Tuning a nanobody against a lipoyl-binding domain protein

The target is a lipoyl-binding domain-containing protein from an Actinomycetes bacterium, and the sequence used here may be just one domain of it. The site spans several strands and their adjoining loops, where acidic side chains lie among hydrophobic and small polar ones.

Target sequence: MASLIEHGEDLLVPERMIVAPGVGVFRTIGLNENSKLEAGQTVGMLDGPGTSVPIVSPFSGNLTSIIVEDGERLREGQPVAWLRVN

Starting nanobody sequence: QVQLQESGGGLVQAGGSLRLSCAASGSTYRIAKMGWYRQAPGKEREFVAGIRRSGRTNYADSVKGRFTISRDNDTVYLQMNSLKPEDTAVYYCAAGPFVNAVKEENFSYWGQGTQVTVSS

Structure prediction before any mutation:
Amino acid sequence: MASLIEHGEDLLVPERMIVAPGVGVFRTIGLNENSKLEAGQTVGMLDGPGTSVPIVSPFSGNLTSIIVEDGERLREGQPVAWLRVN
Amino acid sequence: QVQLQESGGGLVQAGGSLRLSCAASGSTYRIAKMGWYRQAPGKEREFVAGIRRSGRTNYADSVKGRFTISRDNDTVYLQMNSLKPEDTAVYYCAAGPFVNAVKEENFSYWGQGTQVTVSS
């Protein structure tokens, strides 16, 4: 017999913030509201002079928000996205 | 959850100006973009203006040069100048959590609307 467990997403599921690891121009890789991430997975790229640094998620989970746009200059520690961890 | 509350609607003569406000509350950290839509009686809802968290803006052709969208933290404003009777509509504030979602311009949160009436 299957057990039904009903939890509200807003009540029990923690969200974690993904931040820019440094200064650079954000480049989207096309992630959206349907995206599921694994720990270590790239969320986007930061472009600098002669460099391209991945922004990675430290957690597995479902992407719930991306608040920066392609071409936006980011500061170190600037919030990029939110993830509902699993 | 995100709640949006519009204010500033009303009756104004053609050629006049009006400023709409939209205050966001709740989980506002999730908001990537905000904007305004409008719906006149018997017409489909149409995009008016949008603003991204970065400050980048875009406008419908019918309002360019007359309307200005701006943002102060979690409050968005629409300054409407040189109003025409054709601008008469219910104006809705909208917000979304993804800038480049698969469904571009996907606004997940909506206000209840504020009436703007422009008389001749």
């Amino acid at each position: 017999m299957a057990s039904l467990i009903e939890h509200g997403e807003d009540l029990l599921v923690p969200e974690r913030m993904i931040v820019a690891p440094g200064v650079g121009v954000f480049r989207t890789i096309g992630l959206n509201e349907n995206s599921k991430l694994e720990a270590g997975q790239t969320v986007g790229m930061l472009d600098g002079p002669g460099t391209s640094v991945p922004i990675v998620s430290p957690f597995s989970g479902n992407l719930t928000s991306i608040i920066v746009e392609d071409g936006e200059r980011l500061r170190e520690g600037q919030p990029v996205a939110w993830l509902r961890v699993n | 959850q995100v709640q949006l509350q519009e204010s500033g609607g009303g009756l104004v003569q053609a050629g006049g100006s009006l400023r709409l406000s939209c205050a966001a509350s709740g989980s506002t950290y999730r908001i990537a973009k905000m904007g305004w839509y409008r719906q006149a009686p018997g017409k489909e809802r149409e995009f008016v203006a949008g603003i991204r968290r970065s400050g980048r803006t875009n406008y419908a052709d019918s309002v360019k040069g007359r309307f200005t969208i701006s943002r102060d933290n979690d409050t968005v404003y629409l300054q409407m100048n040189s109003l025409k009777p054709e601008d008469t509509a219910v104006y809705y504030c909208a917000a979304g959590p993804f800038v480049n979602a698969v469904k571009e311009e996907n606004f997940s949160y909506w206000g209840q609307g504020t009436q703007v009436t422009v008389s001749s």

Residues are numbered sequentially along each chain, without an antibody numbering scheme. Every structure and every judgment about binding here comes from computation, and none from measurement.

In the starting model, all three of the binder's complementarity-determining regions (CDRs) reach the target. Tyr29 and Arg30 of CDR1 engage target Glu15, while Arg52, Ser54 and Arg56 of CDR2 gather around target Glu69. In CDR3, Pro97, Phe98 and Val99 lie along the target stretch from Leu63 to Glu69. Each step makes one or more replacements in the best binder so far, called the parent.

What does Ala32Gly, in CDR1, do to the starting design? Predicted affinity increases, and the variant becomes the parent. Alanine rests against target Ile67, whereas glycine only grazes it, but binder Asn100 gains a hydrogen bond to the backbone of target Val68. Removing the methyl group may let the neighboring CDR3 settle more closely onto the target.

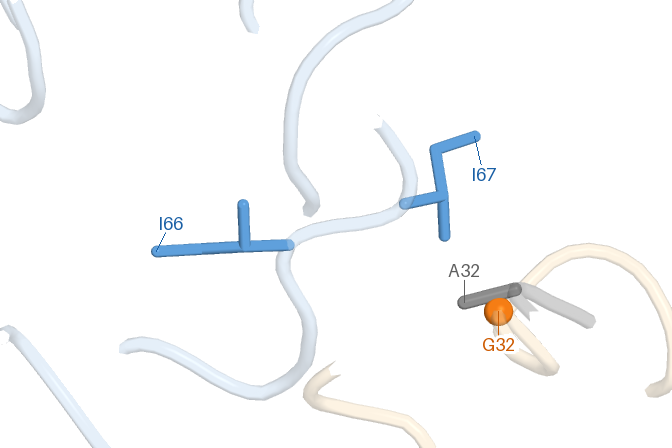
Ala32Gly beside target Ile66 and Ile67, with the old side chain in gray, the new residue in orange and target residues in blue. Dashes in these pictures mark polar contacts in a single prediction; only those that persist from model to model count as bonds in the text.

How does the CDR3 pair Pro97Asn/Asn106Asp fare? It comes out behind in the prediction, so the parent stays. Pro97 lies against target Ser65 and shares a backbone hydrogen bond with Ile66, while Asn106 just brushes target Glu33. The variant cannot be placed reliably, so its contacts are unknown. Losing proline's nonpolar ring or bringing an acid near Glu33 could each be responsible.

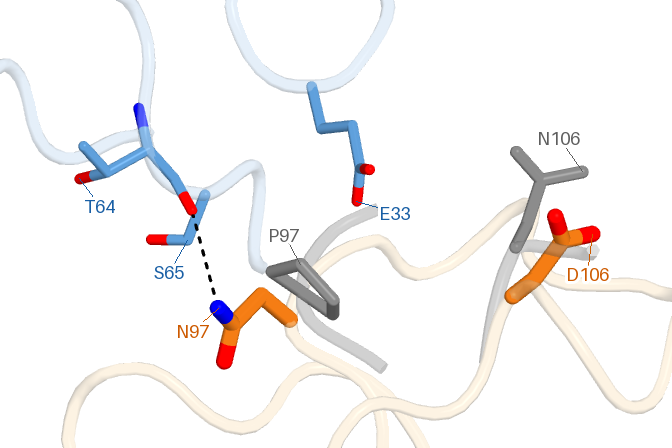
Pro97Asn/Asn106Asp with target Glu33, Thr64 and Ser65.

What about Tyr29Arg/Pro97Gly, spanning CDR1 and CDR3? This design is predicted to bind far worse and is dropped. The parent's Tyr29 hydrogen-bonds to target Glu15 and leans on both it and Trp82. The pair removes that aromatic ring along with the proline ring beside target Ser65, and no dependable pose results. Lost packing and a looser CDR3 are plausible causes, but their effects cannot be separated.

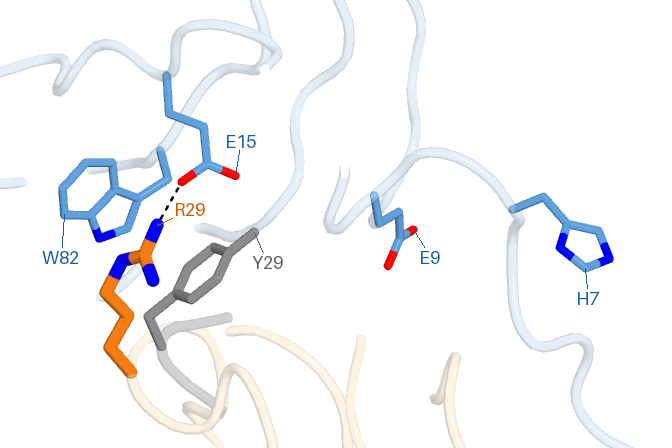
Tyr29Arg with target His7, Glu9, Glu15 and Trp82.

Does Arg30Lys, in CDR1, change the picture? Predicted affinity is about the same, and the parent keeps its arginine. Either side chain forms a salt bridge with target Glu15, and either sits near the like charge of target Arg84. This suggests that a long, positively charged side chain matters more here than the exact shape of its tip.

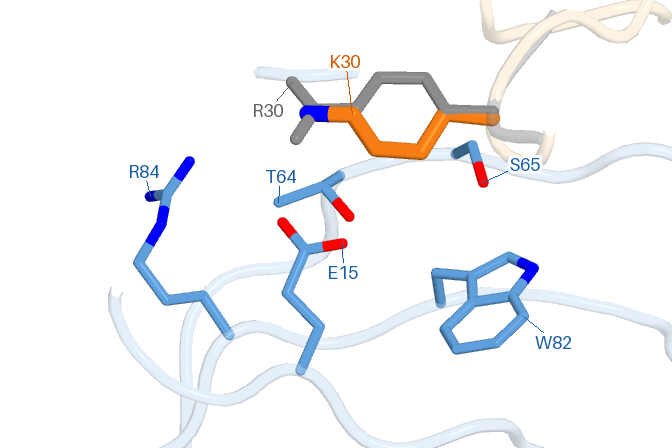
Arg30Lys among target Glu15, Thr64, Ser65, Trp82 and Arg84.

What follows from Arg52Tyr/Lys103Arg, in CDR2 and CDR3? The pair comes out ahead in the prediction, and both replacements are carried forward. Tyr52 gives up arginine's salt bridge with target Glu69 but still lies against that residue, while position 103 has no lasting target contact before or after. A rigid ring may suit the spot beside Glu69, although this step cannot assign the gain to either replacement.

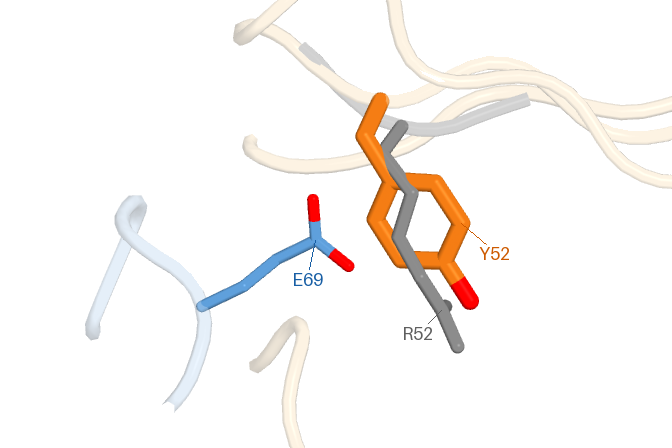
Arg52Tyr next to target Glu69.

How does the new parent respond to Gly26Glu in CDR1? Predicted affinity decreases sharply, and glycine stays. Gly26 has no regular partner on the target, and the variant has no trustworthy pose, so contacts do not explain the loss. Glycine can adopt backbone angles that other residues resist, and the loop may depend on that freedom.

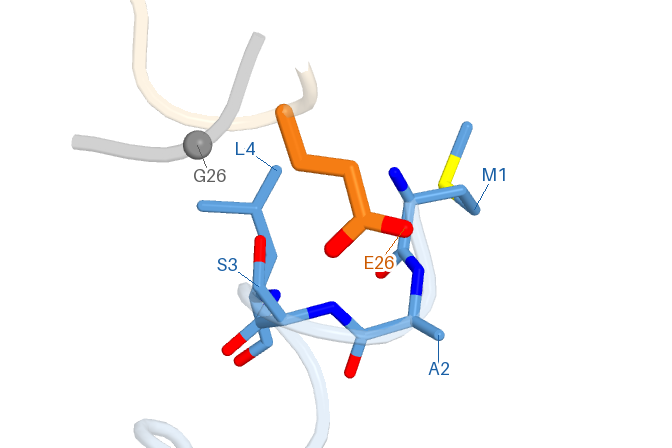
Gly26Glu laid onto the parent's pose, with target Met1, Ala2, Ser3 and Leu4.

What happens with Arg30Asn in the same loop? The variant is predicted to bind much worse and is set aside. In the parent, Arg30 pairs its charge with target Glu15 and touches Ser65; with asparagine, the placement of the binder becomes uncertain. Since lysine serves about as well as arginine, the likely reason is that a short, neutral amide cannot supply the salt bridge.

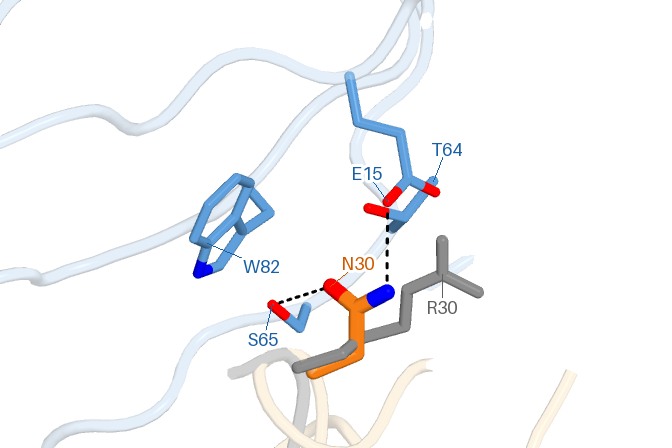
Arg30Asn with target Glu15, Thr64, Ser65 and Trp82.

Where does Val102Lys, in CDR3, leave the design? It comes out ahead in the prediction and becomes the parent. Neither the outgoing valine nor the lysine holds a steady contact with the target, so the contacts offer no explanation. Extra positive charge might complement this acidic target from a distance, but that is only an inference.

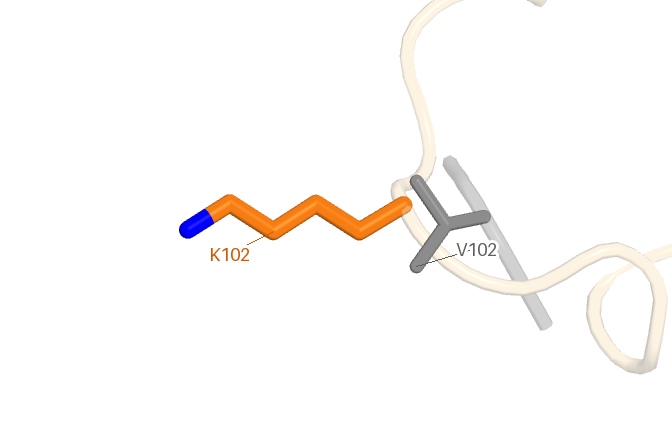
Val102Lys, with no target residue near enough to be drawn.

What is the effect of Asn106Gln, farther along CDR3? The prediction is essentially level, and the parent is retained. Neither amide stays in touch with the target. Elsewhere, binder Ser54 loses its hydrogen bond to target Glu69, which suggests that this bond can lapse without much predicted cost.

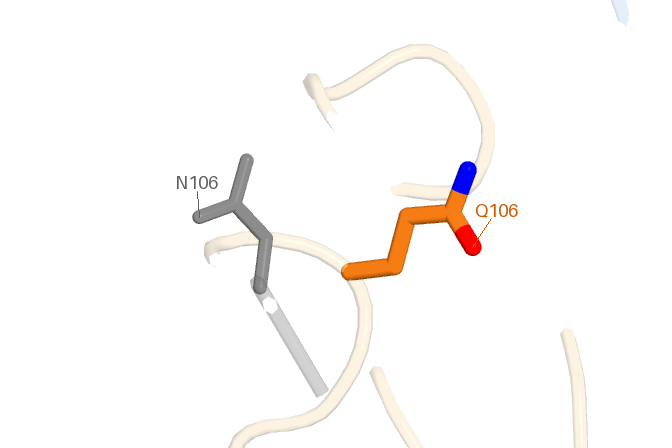
Asn106Gln, with no target residue within drawing range.

How does Pro97Leu, also in CDR3, compare with the parent? It is predicted to bind better, and leucine is carried forward. Like proline, it sits against target Ser65 and keeps the backbone hydrogen bond with Ile66. Binder Arg30 gains a backbone hydrogen bond with target Ser65 and packing against Ser65 and Trp82, while binder Tyr29 loses its packing against target Glu15.

Leucine may preserve a nonpolar surface while letting the adjacent CDR1 adjust. That would fit the poorer predictions with asparagine and glycine here, though each of those comes with another replacement.

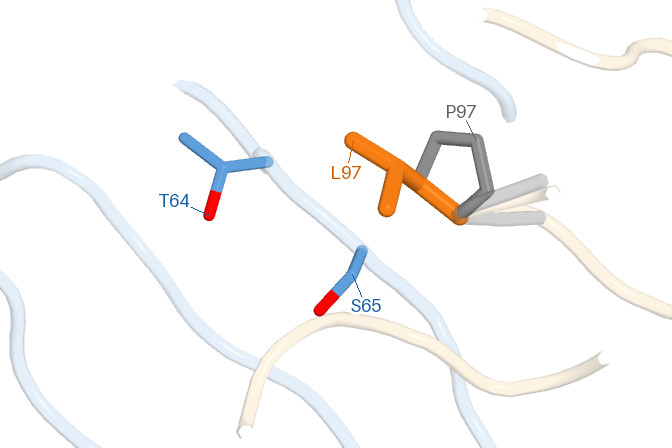
Pro97Leu beside target Thr64 and Ser65.

What does Tyr52His do in CDR2? Predicted affinity decreases greatly, so tyrosine remains. Tyr52 rests on target Glu69, whereas the histidine variant yields no reliable pose to inspect. Histidine is shorter than both tyrosine and the original arginine, so it may lack the reach to cover Glu69. An aromatic ring alone does not appear to be enough.

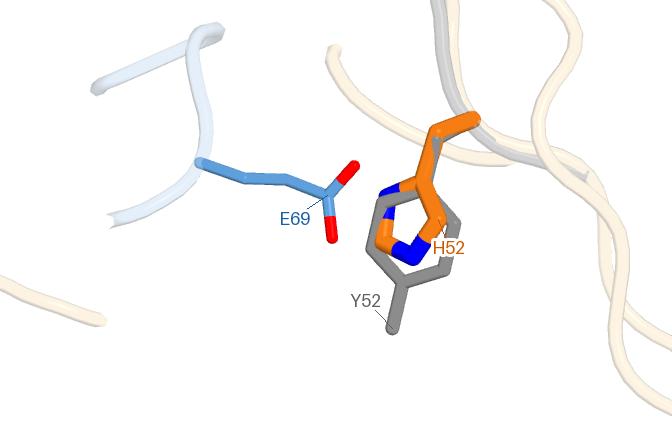
Tyr52His laid onto the parent's pose, next to target Glu69.

And what of Ser54Ile, in the same loop? It falls far behind in the prediction and is not kept. Serine's hydroxyl hydrogen-bonds to target Glu69, while isoleucine lies against target Glu72 instead. Binder Arg30 also loses its salt bridge with target Glu15 and its backbone hydrogen bond with Ser65. Because the serine's bond lapses harmlessly with Asn106Gln, the larger problem may be a bulky, branched side chain shifting the whole binder.

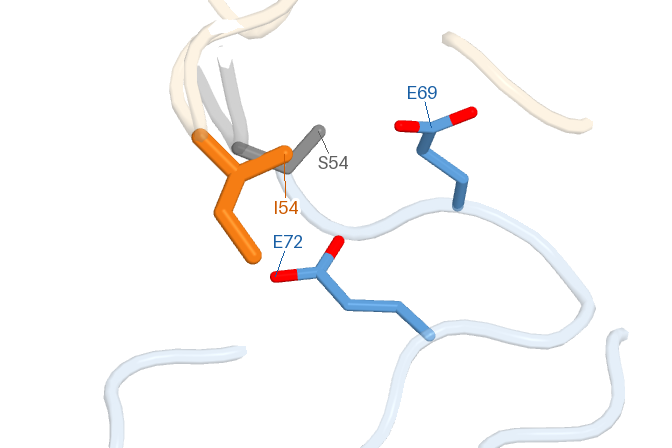
Ser54Ile with target Glu69 and Glu72.

What comes of Ser27Ala in CDR1? The variant is predicted to bind about as well as the parent, which stays in place. Neither residue makes a persistent contact with the target, so the hydroxyl seems to contribute little at this position.

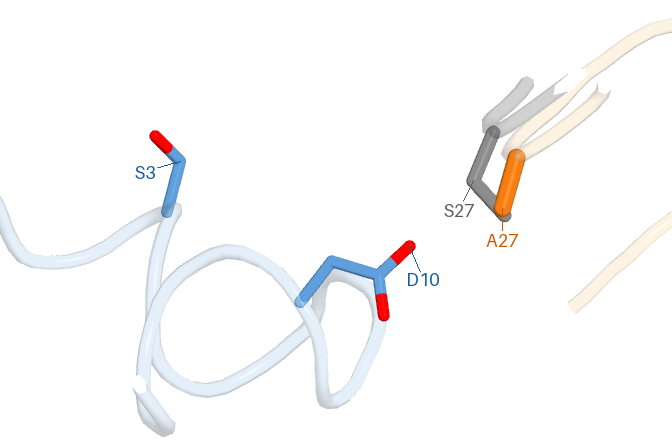
Ser27Ala with target Ser3 and Asp10.

How does Gly32Leu, in CDR1, turn out? Predicted affinity decreases steeply, and the replacement is discarded. Glycine only skims target Ile67, and the leucine variant has no convincing placement. Together with the earlier preference for glycine over alanine, this suggests that there is too little room for a large side chain, even a hydrophobic one facing isoleucine.

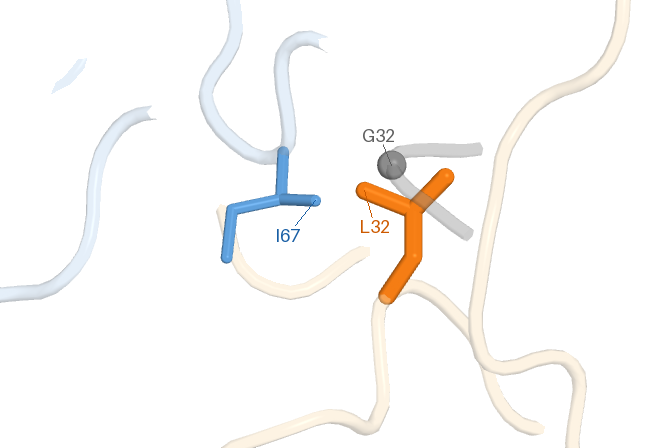
Gly32Leu beside target Ile67.

What does Gly32Ala/Asn100Asp bring to CDR1 and CDR3? The pair is predicted to bind far worse, leaving the parent unchanged. Alanine restores packing against target Ile67. However, Asn100 had been touching target Thr28 and Glu69 and hydrogen-bonding to the backbone of Val68 and Asp70, and aspartate holds none of these contacts. Binder Arg30 also loses its backbone hydrogen bond with target Ser65.

Aspartate lacks the amide's hydrogen-bond donor and brings negative charge to an acidic loop, which could explain much of the loss. Alanine is already disfavored at position 32, though, so both replacements may contribute.

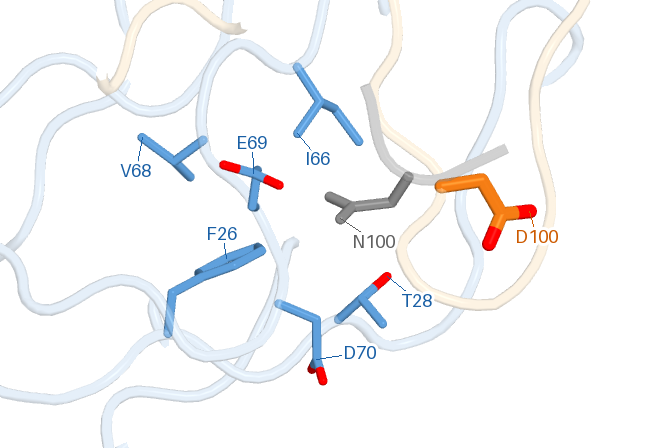
Asn100Asp among target Phe26, Thr28, Ile66, Val68, Glu69 and Asp70.

How does Gly26Arg fare in CDR1? It comes out far behind in the prediction and is dropped. Like glycine, arginine finds no stable partner on the target, and binder Arg30 stops packing against target Ser65. With positive and negative side chains both disfavored at position 26, loop shape is a likelier explanation than charge.

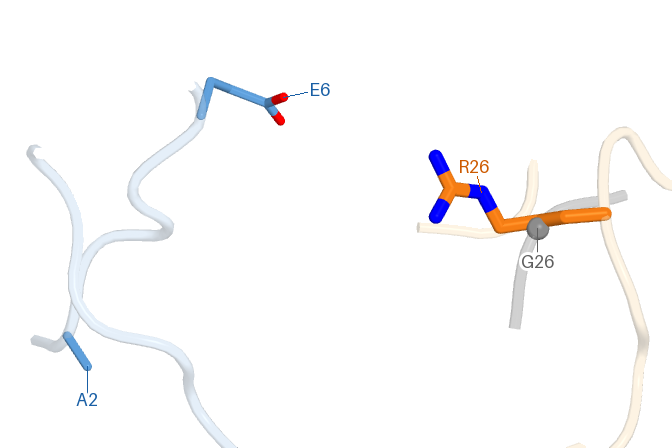
Gly26Arg with target Ala2 and Glu6.

What about the uncharged replacement Gly26Gln? Predicted affinity decreases by a wide margin, and the parent stands. Glutamine makes no lasting target contact either. Binder Arg30 loses its packing and backbone hydrogen bond with target Ser65, and binder Asn100 no longer touches target Thr28. The results at position 26 all fit the idea that glycine permits a loop conformation on which other contacts depend.

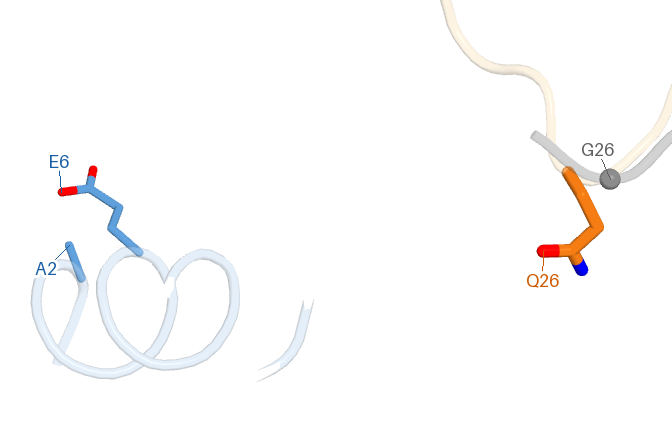
Gly26Gln with target Ala2 and Glu6.

The best design overall carries Ala32Gly/Arg52Tyr/Pro97Leu/Val102Lys/Lys103Arg. It is predicted to bind far better than the starting nanobody, and its interface is modelled with confidence.

Final sequence: QVQLQESGGGLVQAGGSLRLSCAASGSTYRIGKMGWYRQAPGKEREFVAGIYRSGRTNYADSVKGRFTISRDNDTVYLQMNSLKPEDTAVYYCAAGLFVNAKREENFSYWGQGTQVTVSS

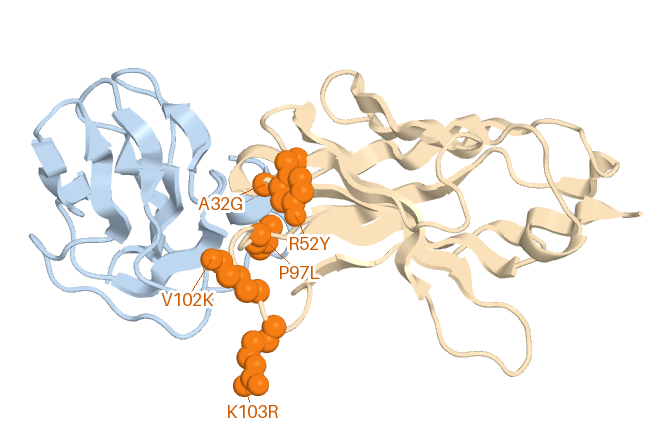
The whole final complex, with the target in pale blue, the binder in pale orange and side chains that differ from the start as orange spheres.

Against this target, the predictions favor a CDR3 that combines backbone pairing with hydrophobic packing. Binder Leu97 and Val99 form backbone hydrogen bonds with target Ile66, and between them Phe98 covers target Asn32, Glu33 and Leu63 through Ile66. A neutral amide at binder position 100 suits the backbone of target Val68 and Asp70. Lysine is preferred to valine at binder position 102, although it makes no steady contact.

In CDR1, the favored arrangement has Tyr29 against target Trp82 and hydrogen-bonded to Glu15, with a long, positive side chain at binder position 30 for the Glu15 salt bridge. In CDR2, Tyr52, a small polar Ser54 and a positive Arg56 surround target Glu69, while binder Arg53 rests on target Ile67.

The predictions argue against a short, neutral residue at binder position 30, histidine at 52, isoleucine at 54 and probably an acid at 100. They also favor keeping glycine at 26 and 32, where the absence of a side chain appears to let the rest of the interface fit.